Side-chain replacements in a minibinder against an archaeal cytidylate kinase

The binder covered a surface near the C-terminus of an archaeal cytidylate kinase, made up of an exposed β-strand, its flanking loops and a neighboring helix. The strand offered backbone groups for hydrogen bonding, and the helix presented both nonpolar and charged side chains. All structures and binding outcomes were computed, and none was checked by experiment.

Target sequence: MKKIIICISGLPGCGKSTVAKKLAKKYGLRYVSGGEALKELALEAGFSISGEDWWETEEGMRFLNKRMEDPSFDKKVDEKLIEIAKEGNVVLDSWTMPWLLDEGFKIWLDASLEVRASRAAKRDNISLEEAKRLIKEREEKTKEIYRKLYGFNLGEDFSPFHIILDTNKLDADEVFKTLCLVIDRMVLKHDT

Starting binder sequence: MKSIAEIILEILEELLEKTKGNPEQRKLVNKAKADIRAQRGSPTIRLTEKFYRAVEEAEEAEE

Structure prediction before any mutation:
């Protein structure tokens, strides 16, 4: 039986984790998150972890700054995700796996800064302007980490991806349904 | 091996069969097909709400 590897990526606020979890549940696949693995390392390094909005908190930003100075956090997480991907039957919620894996079906969830900020503001119960500022800061620092570590331009170069889904005019359920149609035909019903 | 564009176009061709007799649904599907045809030759295919709306309308028509 052919192992299934699906990569879901997208800039902060695009809804990638929600959709990836739903896809994993629907298809009986393991959900694996690079962001959650990084949080585990942050906890081991003495950081406080709280809530799903942790990345945009002061503590999360401190860890982001530490990641910029010490590439071992990201290397360790990415090496672990690569090992998990070898086992197959996984949905990888990751910014790096589309670039680092030779296999898998790779999806980018695309959304404008305004839409991503609106989604984040609603999720975190903060103003749109604050959400926009936090997302831009996180995005720019994350791009620098991966440009320096792996030489790719997150959110600017889409060469490893099979599908880019423009989510600007779709809600989370519509995104999920769209991806299911594509996955059913390209991953599950494709015999080669 | 079929390209991603070819697989997406196959999905849309199936929808065309379902939309015979509904001009507005056929129009939506044909617009979605045009978007995909414009991307033939690319290893990466961009989907928008046009693709989702074409599929959603065809599924509602089957009811």
């Amino acid at each position: 039986m052919k192992k299934i590897i699906i990569c879901i990526s997208g800039l902060p606020g695009c809804g990638k984790s929600t959709v990836a979890k739903k896809l994993a549940k629907k298809y009986g696949l393991r959900y694996v998150s690079g962001g959650e693995a990084l949080k585990e390392l942050a906890l081991e390094a003495g950081f406080s972890i709280s809530g799903e909005d942790w990345w945009e908190t002061e503590e999360g930003m401190r860890f982001l700054n530490k990641r910029m100075e010490d590439p071992s956090f990201d290397k360790k997480v990415d090496e672990k995700l690569i090992e998990i991907a070898k086992e197959g039957n996984v949905v990888l919620d990751s910014w790096t796996m589309p670039w680092l894996l030779d296999e898998g079906f790779k999806i980018w969830l695309d959304a404008s800064l305004e839409v991503r900020a609106s989604r984040a503001a609603k999720r975190d119960n903060i103003s749109l302007e604050e959400a926009k500022r936090l997302i831009k800061e996180r995005e720019e620092k994350t791009k620098e980490i991966y440009r320096k570590l792996y030489g790719f331009n997150l959110g600017e170069d889409f060469s490893p991806f099979h599908i880019i889904l423009d989510t600007n005019k779709l809600d989370a359920d519509e995104v999920f349904k769209t991806l299911c149609l594509v996955i059913d035909r390209m991953v599950l019903k494709h015999d080669t | 091996m079929k390209s991603i564009a070819e697989i997406i176009l196959e999905i849309l061709e199936e929808l065309l069969e379902k939309t015979k007799g509904n001009p507005e649904q056929r129009k939506l599907v044909n617009k979605a097909k045009a978007d995909i045809r414009a991307q033939r030759g690319s290893p990466t295919i961009r989907l928008t709400e046009k693709f989702y709306r074409a599929v959603e309308e065809a599924e509602e028509a089957e009811e």

The binder had 63 residues, so every residue numbered above 100 belongs to the target. In the starting model, the binder's short strand (I45 to L47) paired with the target backbone from H162 to D166. Its first helix lay against target R185 and M186, and its third helix ran along the target from K169 to L181. Each trial introduced one or two replacements into the incumbent, the best design up to that point.

Trial 1. If tested, T44M+R46H would be expected to come out level with the incumbent. In the loop before the binder's strand, T44 had hydrogen-bonded to the backbone of target F161 and rested against F161 and I164. Methionine gave up the hydrogen bond but extended the nonpolar contact to F158. On the strand, histidine kept the contact that R46 had made with target I164 but lost its salt bridges to D110 and D166. The added packing may have offset the polar losses, or neither change may have mattered much. The starting design remained the incumbent.

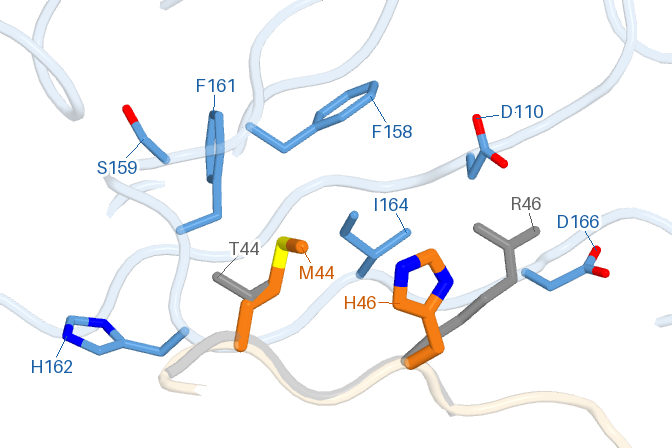
T44M+R46H near target D110, F158, F161, I164 and D166, with old side chains in gray, new ones in orange and target residues in blue. Dashes in these pictures mark polar contacts in a single prediction; some don't hold up in repeat predictions, and the text doesn't count them.

Trial 2. When I45F+Y52K was introduced, predicted binding declined sharply. I45 had formed backbone hydrogen bonds with target H162 and I164, and Y52, in the third helix, had lain against L170, E174 and K177. The variant could not be placed reliably on the target, so its contacts were unknown. A phenyl ring may have crowded the strand pairing, or lysine may have been repelled by target K177, but the two effects could not be separated. The pair was discarded.

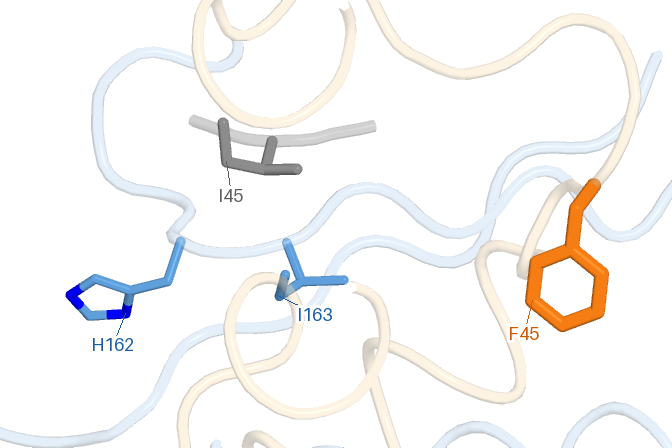
I45F overlaid on the earlier design's pose, beside target H162 and I163.

Trial 3. For I8L+L47F, the predicted change in binding was a large decrease. I8, in the first helix, had contacted target M186, whereas leucine only grazed V182. L47 had sat against target I163, and phenylalanine reached L165 and T178 as well, keeping the backbone bonds to I164 and D166. However, the binder shifted on the target, and R46 no longer packed against D166. The larger ring may have gained its contacts by displacing the binder, although I8L could also have contributed. Neither replacement was kept.

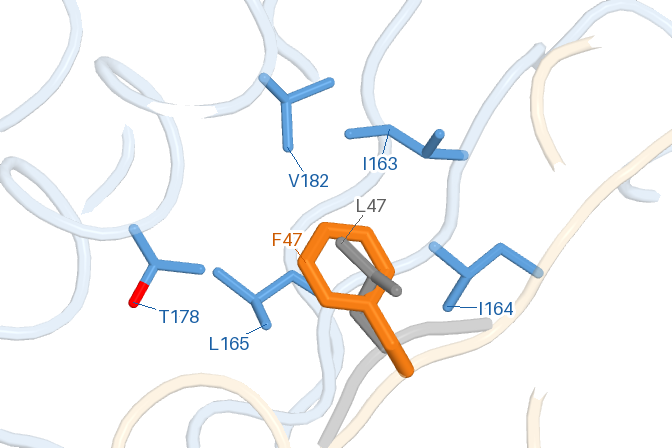
L47F among target I163, I164, L165, T178 and V182.

Trial 4. E14Y would be expected to fall far behind the incumbent in a test. E14, in the first helix, had formed a salt bridge with target R185, and with tyrosine the model yielded no dependable binding arrangement. A neutral aromatic side chain cannot complement arginine's charge as a carboxylate does, so the bridge probably helped to hold this helix in place. Glutamate was retained.

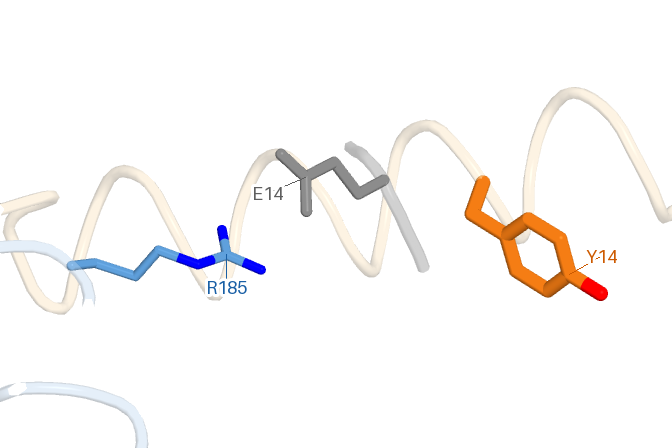
E14Y superimposed on the earlier design's pose, next to target R185.

Trial 5. With I4T in place, predicted binding held steady. Near the start of the first helix, I4 had touched target H162 and M186. Threonine touched I163 and M186 instead, while binder I8 lost its contact with M186. This position appeared to tolerate a smaller, more polar side chain, but the incumbent stayed as it was.

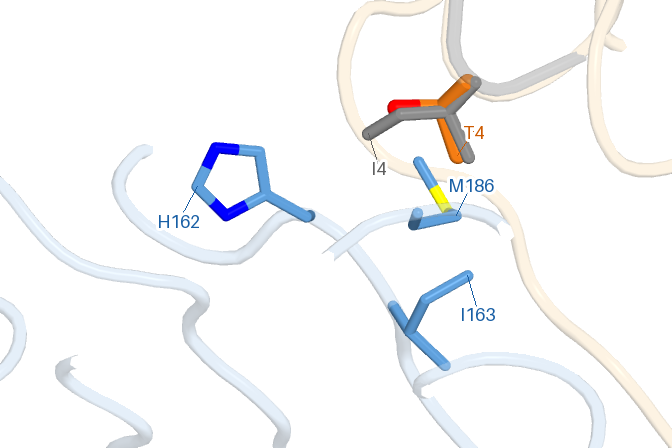
I4T with target H162, I163 and M186.

Trial 6. The computed effect of L47Q was a large decrease in binding. Leucine had supplied nonpolar contact with target I163 in the middle of the strand pairing, and the glutamine variant had no credible placement. Glutamine can form the same backbone bonds, so the side chain was the likely cause: its amide would face a largely nonpolar patch with few hydrogen-bond partners. L47 was retained.

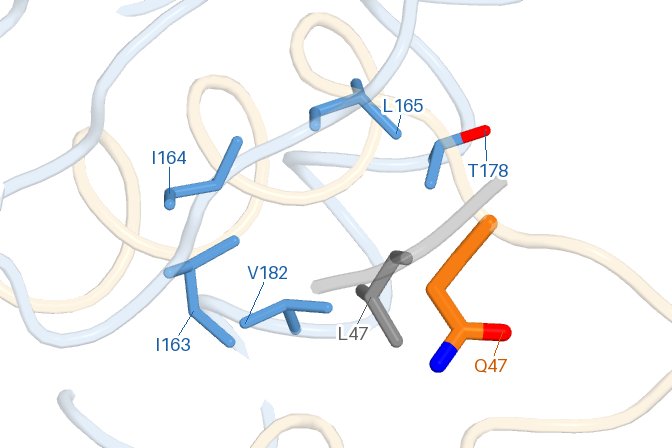
L47Q laid over the earlier design's pose, near target I163, I164, L165, T178 and V182.

Trial 7. In a test, L47R+V55F should finish far behind the incumbent, according to the prediction. L47 had adjoined target I163 and V55, in the third helix, had adjoined L181, but the variant's position on the target could not be established. Burying a charge at position 47 would plausibly be costly, in line with the glutamine result. Phenylalanine may also have been too bulky at position 55, though it was not examined alone. Both replacements were dropped.

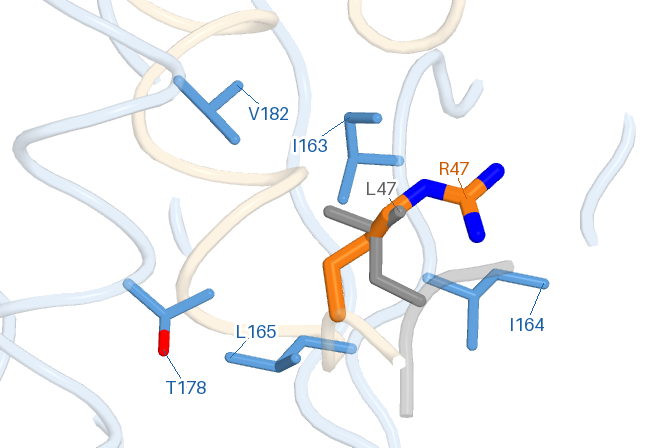
L47R mapped onto the earlier design's pose, with target I163, I164, L165, T178 and V182.

Trial 8. When Y52L was introduced, predicted binding improved. Tyrosine had contacted target L170, E174 and K177, and leucine kept the contacts with E174 and K177 while losing L170. The shorter reach did not itself explain the gain. Leucine favors helices and may have fitted more easily against the aliphatic portions of those charged side chains. The Y52L design became the incumbent.

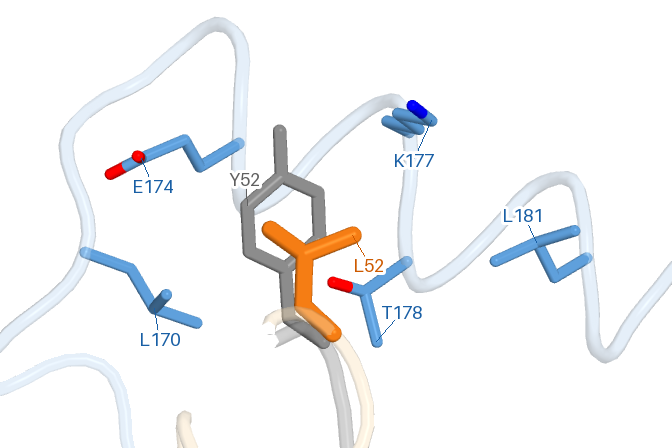
Y52L beside target L170, E174, K177, T178 and L181.

Trial 9. For P43S+I45S, the modeled change in binding was a steep decrease. Loop position 43 only brushed target F161 and H162, whether proline or serine, and S45 kept the backbone bonds to H162 and I164. Binder I4 gained contacts with target F105 and I163, while I8 lost M186 and R46 lost its packing against D166. Intact backbone pairing was thus not sufficient. The β-branched isoleucine may have supported the strand and the packing around it, although removing proline could also have loosened the loop. The pair was not adopted.

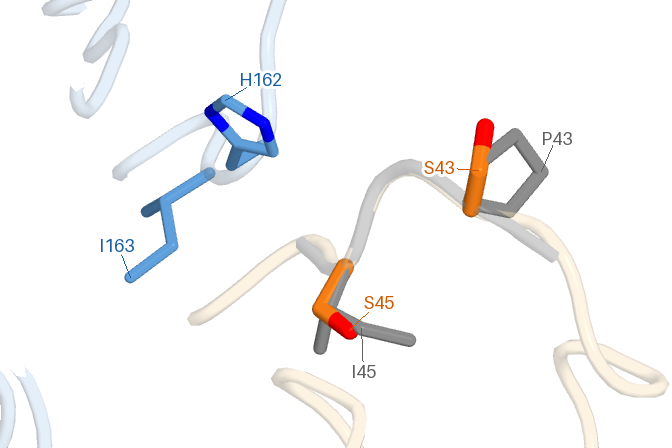
P43S+I45S alongside target H162 and I163.

Trial 10. If tested, I7E+I45R would be expected to trail the incumbent by a wide margin. In the incumbent's first helix, I7 had contacted target R185 and M186. Glutamate retained only M186 and formed no salt bridge with R185. R45 preserved the backbone bonds to H162 and I164, but binder R53 lost a hydrogen bond to the backbone of target K169. Both replacements put a charge where a nonpolar side chain had been, and either could have caused the decline. Neither was carried forward.

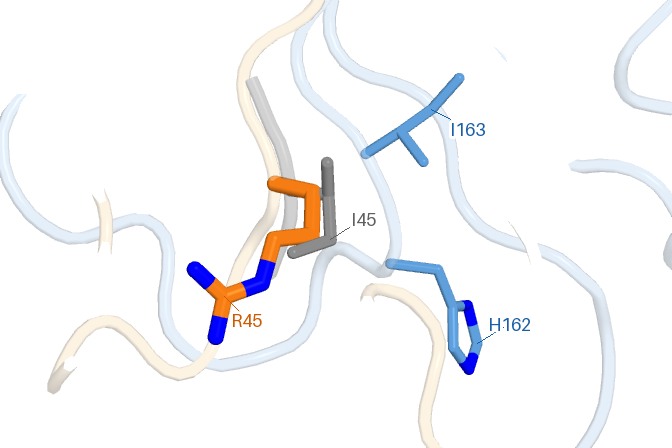
I45R next to target H162 and I163.

Trial 11. On introduction of V55T, predicted binding fell steeply. Threonine still contacted target L181, as valine had. Elsewhere, binder I4 and I8 lost M186, I4 gained F105, I11 gained V182, and R53 lost its bond to the K169 backbone. Threonine resembles valine in shape but has a hydroxyl in place of a methyl, which suggested that this spot needed a fully nonpolar side chain and that disturbing it affected the seating of the first helix. V55 was retained.

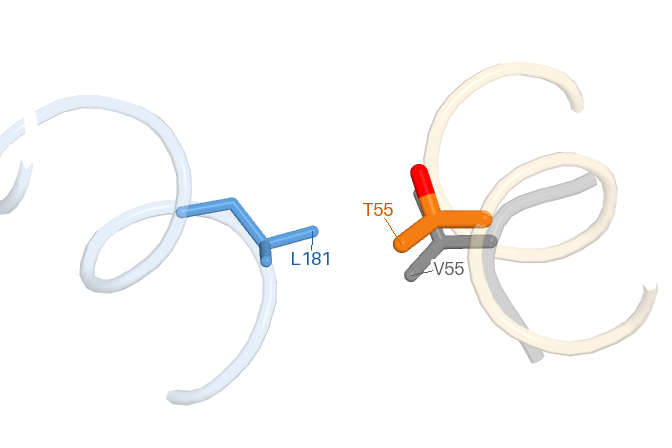
V55T beside target L181.

Trial 12. The predicted change in binding for I11M+T19V was an increase. I11, in the first helix, had contacted target R185, and the longer, more flexible methionine kept that contact while also reaching L181. Position 19, farther along the same helix, made no lasting contact with the target as either threonine or valine. The added nonpolar contact was a plausible source of the gain, but an effect of V19 on the binder's own fold could not be excluded. Both replacements joined Y52L in the new incumbent.

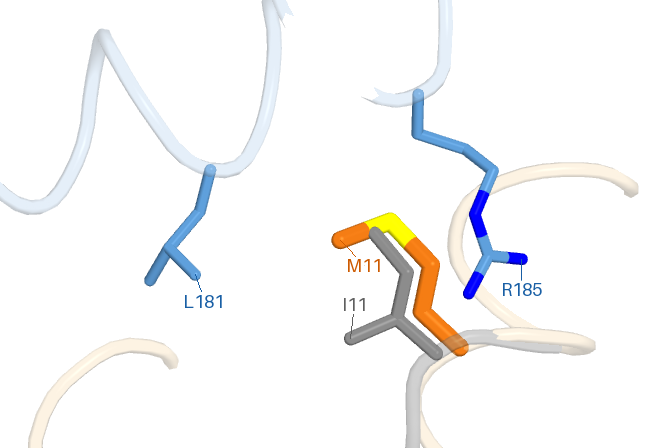
I11M with target L181 and R185.

Trial 13. E10D+P43K would be expected to tie with the incumbent if tested. Position 10, in the first helix, remained acidic and only marginally in contact with target R185. Lysine at position 43 hydrogen-bonded to the backbone of target S159, where proline had merely skimmed F161 and H162, while binder R53 lost its bond to the K169 backbone. These peripheral changes appeared to count for little overall, and the incumbent was unchanged.

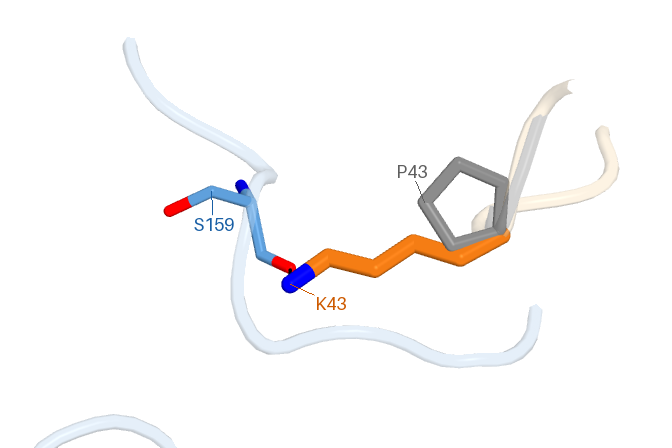
P43K near target S159.

Trial 14. When R37E was introduced, modeled binding stayed about the same. Position 37, in the second helix, had no persistent target contact with either charge, which probably explained the tolerance. Binder E10 gained a salt bridge with target R185 as I7 lost its contact with that residue, with no evident net benefit. The replacement was not kept.

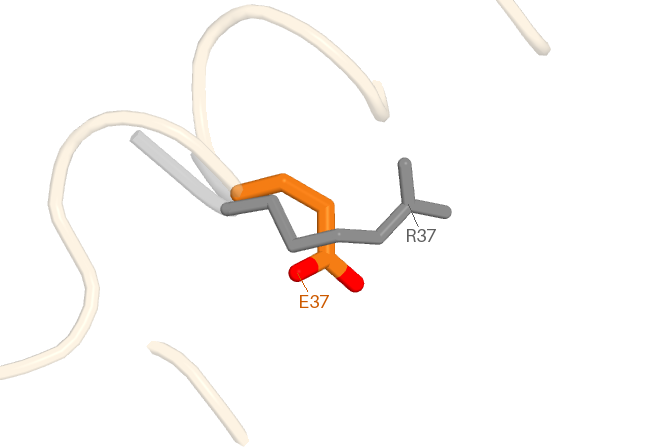
R37E, with no target residue close enough to be drawn.

Trial 15. For P43K+E49D, no appreciable change in binding was predicted. This time K43, like proline, only grazed target F161 and H162, suggesting that its earlier bond to S159 was not a stable feature. At the start of the third helix, the shorter aspartate kept glutamate's charge and its contacts with target K169 and L170. Binder E10 again bridged to R185, while I7 lost R185 and R53 lost the K169 backbone bond. The incumbent stood.

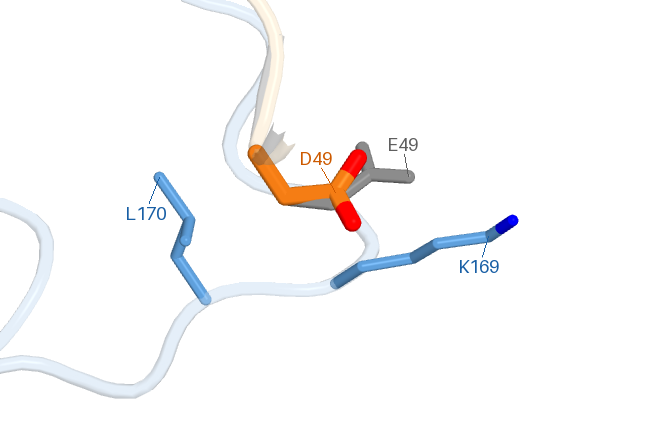
E49D beside target K169 and L170.

The best design overall was that of trial 12, which carried I11M+T19V+Y52L. It was predicted to bind better than the starting design, and its interface was modeled with confidence.

Final binder sequence: MKSIAEIILEMLEELLEKVKGNPEQRKLVNKAKADIRAQRGSPTIRLTEKFLRAVEEAEEAEE

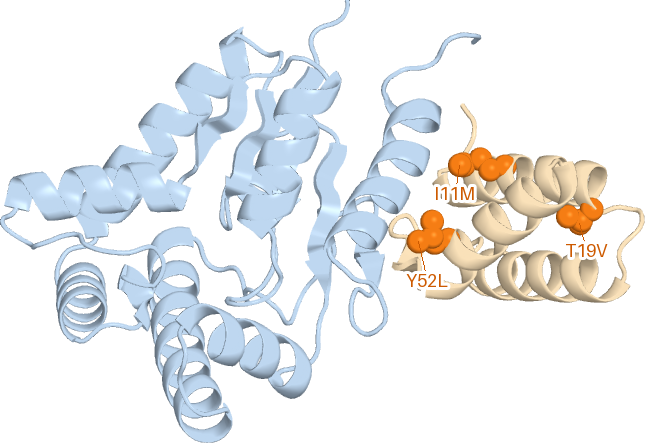
The whole final complex, with the target in pale blue, the binder in pale orange and the side chains that differ from the start as orange spheres.

Taken together, the predictions favored a binder that paired its strand with the target backbone from H162 to D166 and set medium-sized aliphatic side chains around that pairing. Leucine at binder position 47 and valine at 55 suited target I163 and L181, and polar replacements at either were strongly disfavored even alone. Isoleucine was the safest choice at 45, although its alternatives were examined only in pairs. Along the target helix, the predictions favored glutamate at 14 opposite R185, leucine over tyrosine at 52 against E174 and K177, and methionine at 11 (accompanied by V19) against L181 and R185. Binder positions 4, 10, 37, 43, 44, 46 and 49 tolerated at least one alternative. The changes to avoid were loss of the acidic partner for R185, polar or charged groups on the nonpolar patch and, less certainly, aromatic bulk at positions 45, 47 and 55.